# Fitting a nanobody to an ArnR1-like winged helix domain

The target is an archaeal protein containing an ArnR1-like winged helix-turn-helix domain, and the sequence used may be just one domain of it.

Target sequence: MSDIGIVLSNPLRAKIFKAICEGEDPENVAKRARIPTLLLKREIDFLIEKGIIELSDNRYVPTEKGRKIYESIEW

Starting binder, a 116-residue nanobody: QVQLVESGGGLVRTGGSLRLSCAASGSIYRRYIFKWYRQAPGLQREWIATIILKDIIEYASSVEGRFTGSRENEETVYLYLNNLEPEDTAVYYCEVIIIRDLDQYWGQGTQVTVSS

Backbone model:
């Protein structure tokens, strides 16, 4: 599966990823979308495992790979 | 508000083929992810395929090799159902996700019936 496909195939994952790339706290997105905390954590862990985001200074930020994915998606 | 029109269902014999279509309209952004599902009587809705880009298409293992998705353009996708069996009898649904805001919309479904 392509990197774009990994992100876009799950609308929840796409929302979380988009928020992180745009500098928003993903917990705020989870509140707005009524996403359970456990599901949010699972999707964040998945994105870290795929090398798409990382934890830096207690914030989730996109990796270089993540930035390329974000820029490839014409939002 | 997105409008979805599914079509192409019908009655076919075992071994037959059908082409389903899903056309989306109503969003000014017009860039969509399409997903196909089916629901057989008495069963839960089952994911079948996701069409993200022309060349990024995913299939459930239950239909891989028999069903083929394609994207005609930004607003229209097809699902080719080949080598149909009675177990493929279901209402087939299209879901669309607008890439810009990730809002999700469902079609009304199209009936596929496969006779012995």
């Amino acid at each position: 599966m392509s990197d774009i496909g990994i992100v876009l195939s799950n609308p929840l994952r796409a929302k979380i990823f988009k928020a992180i790339c745009e500098g928003e706290d993903p917990e705020n997105v989870a509140k707005r979308a009524r996403i359970p905390t456990l599901l949010l954590k699972r999707e964040i862990d998945f994105l870290i495992e795929k090398g798409i985001i990382e934890l830096s200074d207690n914030r989730y930020v996109p990796t270089e790979k993540g930035r390329k994915i974000y820029e490839s998606i014409e939002w | 508000q997105v409008q979805l029109v599914e079509s192409g269902g019908g009655l076919v014999r075992t071994g037959g083929s059908l082409r389903l279509s899903c056309a989306a309209s109503g969003s000014i952004y017009r860039r969509y992810i399409f997903k196909w599902y089916r629901q057989a009587p008495g069963l839960q809705r089952e994911w079948i395929a996701t069409i993200i880009l022309k060349d990024i298409i995913e299939y459930a293992s239950s239909v891989e090799g028999r069903f083929t998705g394609s994207r005609e353009n930004e607003e229209t996708v097809y699902l080719y159902l080949n080598n149909l069996e009675p177990e493929d009898t279901a209402v087939y649904y299209c879901e669309v996700i607008i890439i810009r805001d990730l809002d999700q919309y469902w079609g009304q479904g199209t009936q596929v019936t496969v006779s012995s």

The site on the target runs from Met1 and Ser2 through the helical residues Ile4, Gly5, Leu8, Ser9, Pro11, Ala14 and Lys15, and takes in the C-terminal stretch from Ser72 to Trp75. The structures and binding effects here, however plausible, are computed rather than measured. Each variant is compared with its parent, the best design so far.

## CDR3 and the contacts around it

The first variant is R100Q/L102V, in CDR3. Arg100 lies against the target's Trp75, and Leu102 against its Ala14, Lys15 and Trp75. In this model, the pair appears to leave the binder worse at binding, so the parent stays. No reliable pose emerges. Shorter side chains may cover Trp75 less well, but neither swap can be singled out.

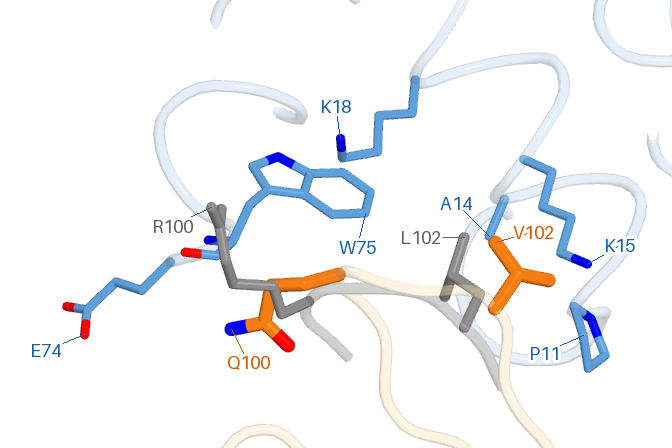
R100Q/L102V laid onto the parent's pose, with old side chains gray, new ones orange and target residues, including Ala14, Lys15 and Trp75, blue. Only one of the repeated predictions is pictured each time, with dashes for its possible hydrogen bonds; a bond that most other predictions lack is treated as absent in the text.

Q104V replaces a CDR3 glutamine resting on the target's Pro11. Introduced into this binder, it has essentially no effect on predicted binding and is not kept. Valine also reaches Pro11, whose ring probably accepts either side chain's carbons.

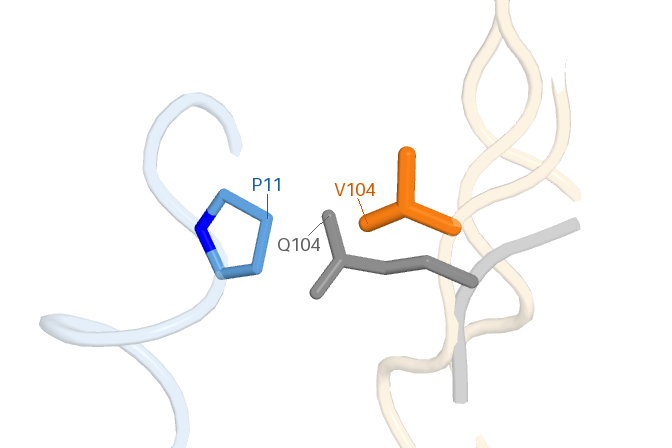
Q104V beside the target's Pro11.

E58L/I97M alters Glu58 in CDR2, which contacts the target's Met1, and Ile97 in CDR3, which contacts its Pro11. If you make both swaps, predicted binding stays about put, and so does the parent. Each new side chain keeps the same partner, suggesting an even trade.

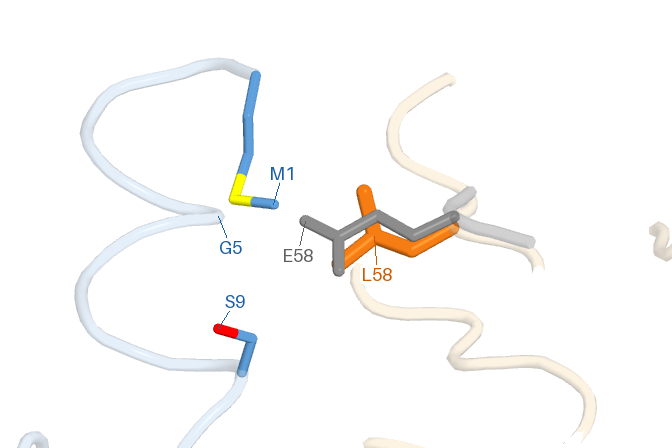
E58L near the target's Met1, Gly5 and Ser9.

I33V/I98V/D103N trims CDR1's Ile33, which sits on the target's Leu8, and changes two CDR3 residues with no persistent target contact. This variant seems to bind more strongly in the model and becomes the parent. Val33 still meets Leu8, Val98 stays out of contact, and Asn103 grazes the target's Lys15. These contacts do not explain the gain.

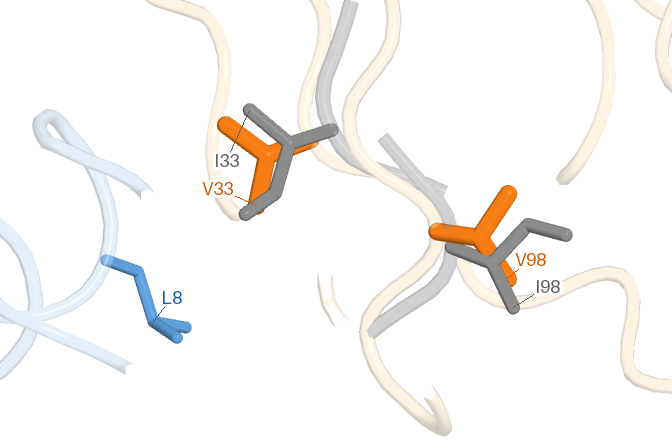
I33V and I98V with the target's Leu8.

## CDR2 and the N-terminal helix

I52A/N103A cuts back Ile52 in CDR2, now against the target's Gly5 and Leu8, and Asn103, which brushes its Lys15. The modelled binder appears far worse at binding, and the swaps are dropped. It has no dependable pose. Glycine leaves a hollow on a helix that alanine may be too short to fill, though N103A could contribute.

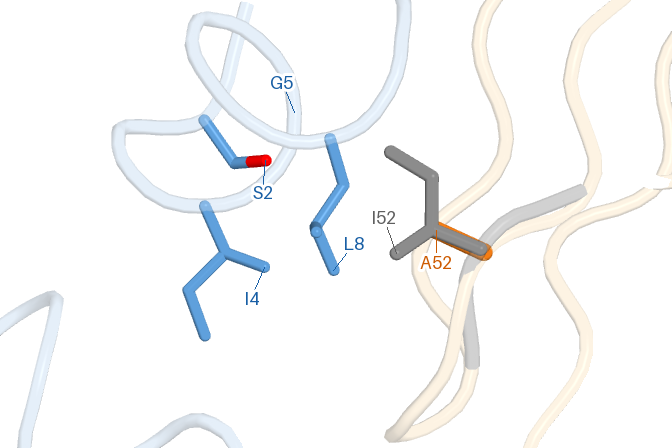
I52A laid onto the parent's pose, near the target's Gly5 and Leu8.

L53P/I97T changes Leu53 in CDR2, which has no lasting target contact, and Ile97, on the target's Pro11. Together the swaps improve predicted binding, and both are carried forward. Pro53 makes no steady contact either, and Thr97 only skims Pro11. Proline might help by stiffening CDR2, but the two effects cannot be separated.

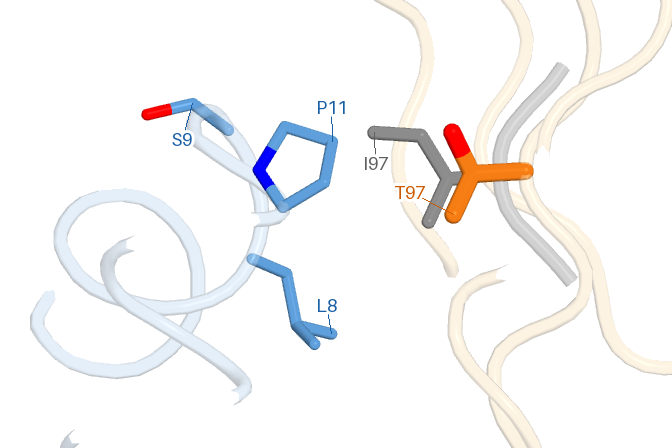
I97T near the target's Leu8, Ser9 and Pro11.

Next is I52S/I56V, both in CDR2. In this parent Ile52 covers the target's Gly5, Leu8 and Ser9, and Ile56 its Ser2 and Ile4. Make these swaps and computed binding goes down sharply, so the parent stands. The binder cannot be placed with confidence. Both swaps remove nonpolar surface facing the helix, a likely cause.

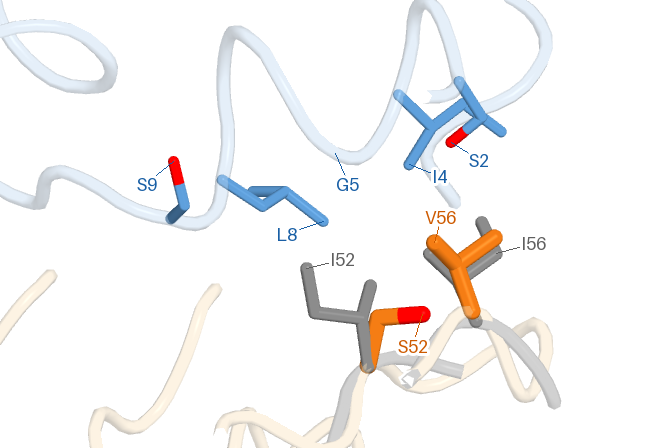
I52S/I56V overlaid on the parent's pose, with the target's Ser2, Ile4, Gly5 and Leu8.

## Around the target's Pro11, Lys15 and C-terminus

L102D puts aspartate where CDR3's leucine meets the target's Ala14, Lys15 and Trp75. The variant is predicted to bind far less strongly than the parent and is discarded. No convincing pose is found. Although Lys15 offers a positive charge, this spot probably presents mostly carbon, where a carboxylate would shed water for little return.

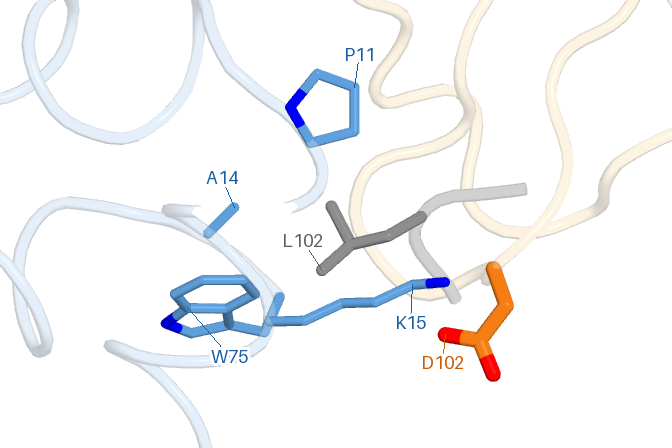
L102D overlaid on the parent's pose, among the target's Pro11, Ala14, Lys15 and Trp75.

R31K changes a CDR1 arginine that leans on the target's Glu74, forms a salt bridge with it and hydrogen-bonds to its backbone. In this model, the swap leaves the binder about as good as before, and arginine stays. Lysine loses the hydrogen bond but keeps the packing and salt bridge, so charge may be what matters.

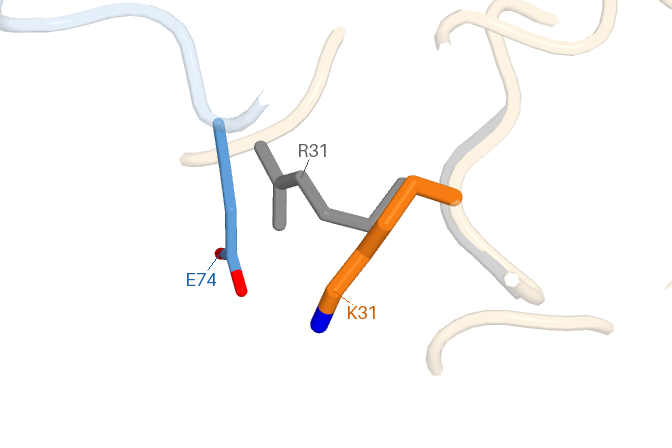
R31K beside the target's Glu74.

D101H/Q104V alters CDR3's Asp101, which has no steady target contact, and Gln104, on the target's Pro11. When introduced, the pair improves predicted binding and gives the new parent. His101 grazes the target's Lys15, and Val104 holds Pro11. The binder's Arg31 gains a hydrogen bond to the backbone of the target's Trp75, while Leu102 loses touch with that residue. Q104V was neutral earlier, which hints at D101H, but that was in a different parent.

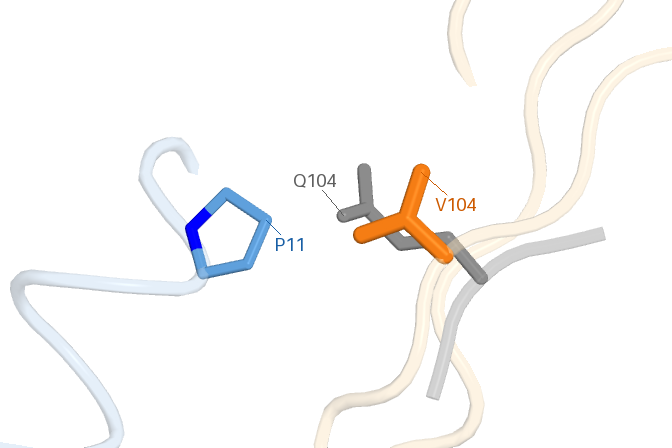
Q104V with the target's Pro11.

I99M/R100L/L102F reworks CDR3, where Ile99 rests on the target's Trp75, Arg100 just reaches it, and Leu102 contacts the target's Ala14 and Lys15. If you make all three, predicted binding falls steeply, so none is kept. Met99 touches the target's Leu8 and Trp75, and Phe102 spreads over its Pro11, Ala14, Lys15, Lys18 and Trp75. However, Leu100 makes no stable contact, and Arg31 loses its bond to the Trp75 backbone. The added bulk may displace the target's tail.

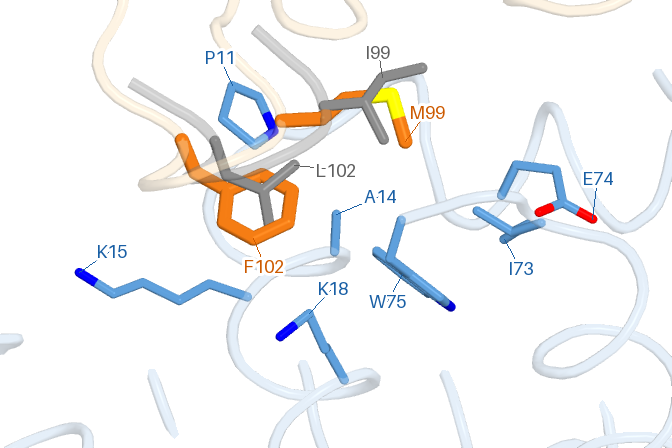
I99M and L102F near the target's Ala14, Lys15, Lys18 and Trp75.

## Over the target's Gly5 and Leu8

I52L moves the branch point of the CDR2 side chain lying on the target's Gly5 and Leu8. It seems that this variant binds more strongly in the model, and it becomes the parent. Leu52 keeps both partners, and neighbouring Pro53 now meets the target's Ile4 and Leu8. Branching farther from the backbone probably lets the loop settle against the helix.

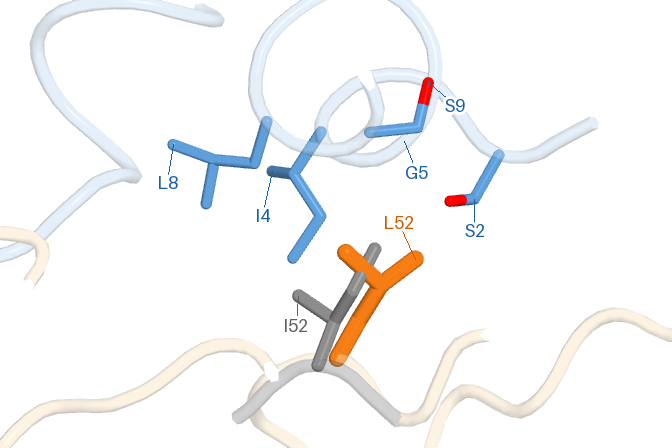
I52L near the target's Ile4, Gly5 and Leu8.

L52I/P53L/V104Q restores three starting residues. Leu52 contacts the target's Gly5 and Leu8, Pro53 its Ile4 and Leu8, and Val104 its Pro11. The reversal appears to leave modelled binding worse, and the parent remains. Ile52 adds the target's Ser9 and Gln104 keeps Pro11, but Leu53 disengages. The binder's Lys54 also loses a hydrogen bond to the target's Ser72 backbone, and Ile56 leaves the target's Ser2. CDR2 seems less well seated, though the blame cannot be apportioned.

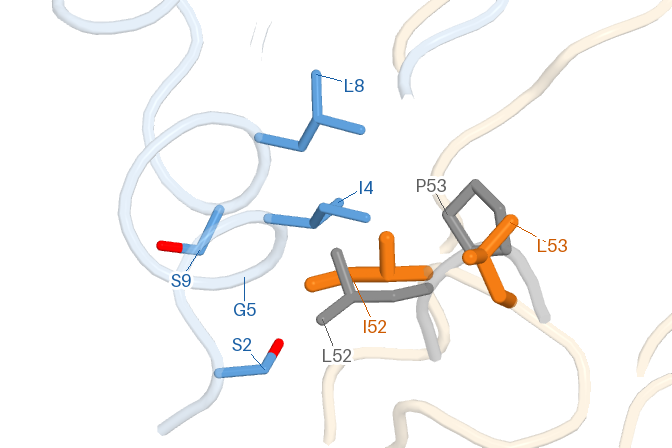
L52I and P53L near the target's Ile4, Gly5, Leu8 and Ser9.

L52V shortens the binder's leucine over the target's Gly5 and Leu8. On its own it severely impairs predicted binding and is dropped. Valine still touches both, but Pro53 and Ile56 lose the target's Ile4, and Lys54 loses its bond to the target's Ser72. Position 52 apparently sets how the whole loop lies.

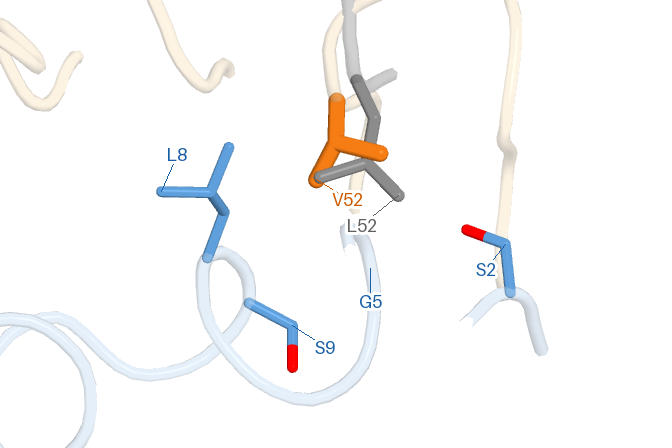
L52V with the target's Ser2, Gly5, Leu8 and Ser9.

## Over the target's Ala14 and Lys15

L102F enlarges the CDR3 leucine on the target's Ala14 and Lys15. This variant is expected to bind less strongly than the parent, so leucine stays. The ring keeps both partners and adds the target's Lys18 and Trp75. Touching more need not mean fitting better, and a rigid ring may crowd this spot.

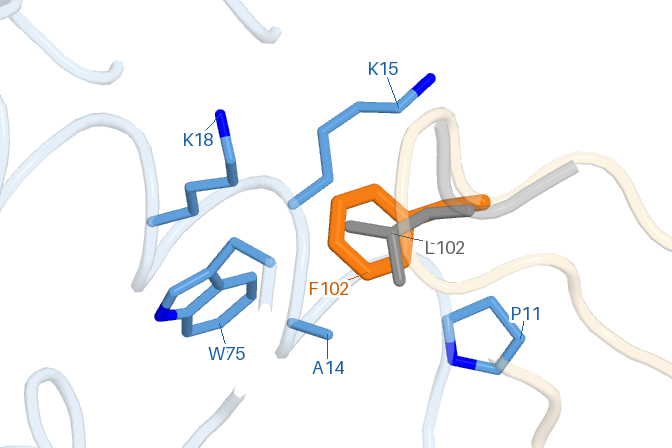
L102F among the target's Ala14, Lys15, Lys18 and Trp75.

L102E/V104I changes that same leucine on Ala14 and Lys15, along with the binder's valine on the target's Pro11. In this model, the pair leaves the binder far worse at binding and is not adopted. There is no trustworthy pose. By analogy with L102D, the carboxylate is the likelier cause, although V104I is untested alone.

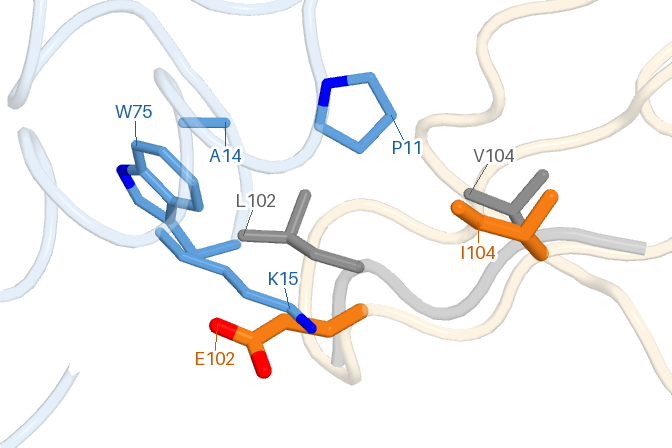
L102E/V104I laid onto the parent's pose, near the target's Pro11, Ala14, Lys15 and Trp75.

## The whole interface

The best design carries I33V/I52L/L53P/I97T/I98V/D101H/D103N/Q104V. It is predicted to bind far better than the starting nanobody, with a confidently modelled interface.

Final sequence: QVQLVESGGGLVRTGGSLRLSCAASGSIYRRYVFKWYRQAPGLQREWIATILPKDIIEYASSVEGRFTGSRENEETVYLYLNNLEPEDTAVYYCEVTVIRHLNVYWGQGTQVTVSS

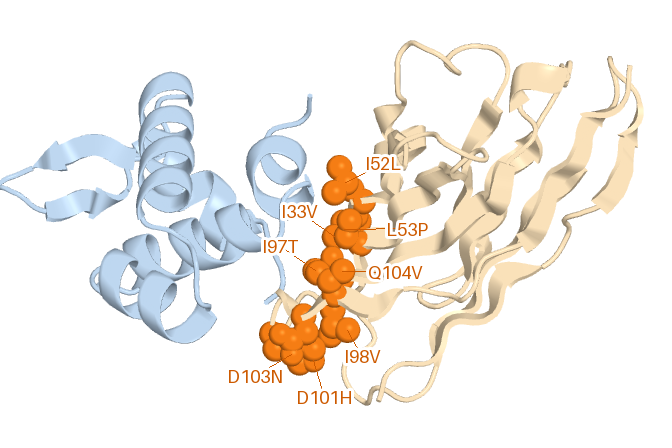
The final complex, with the target pale blue, the binder pale orange and side chains that differ from the start as orange spheres.

The predictions favor leucine at two binder positions: 52, over the target's Gly5 and Leu8, and 102, over its Ala14 and Lys15. Around them, Val33, Pro53 and Ile56 supply nonpolar cover for the N-terminal helix, and Ile99 covers the target's Trp75. Positions 97 and 104, facing its Pro11, appear to tolerate polar or nonpolar side chains.

Polar contacts complete the modelled site. Binder position 31 accepts arginine or lysine beside the target's Glu74. Lys35 and Lys54, neither varied, bond to the target's backbone at Ser9 and Ser72 respectively, and Glu58 bonds to its Ser2. The predictions argue against small side chains at 52, against an acid or phenylalanine at 102, and against adding bulk merely to touch more of the target.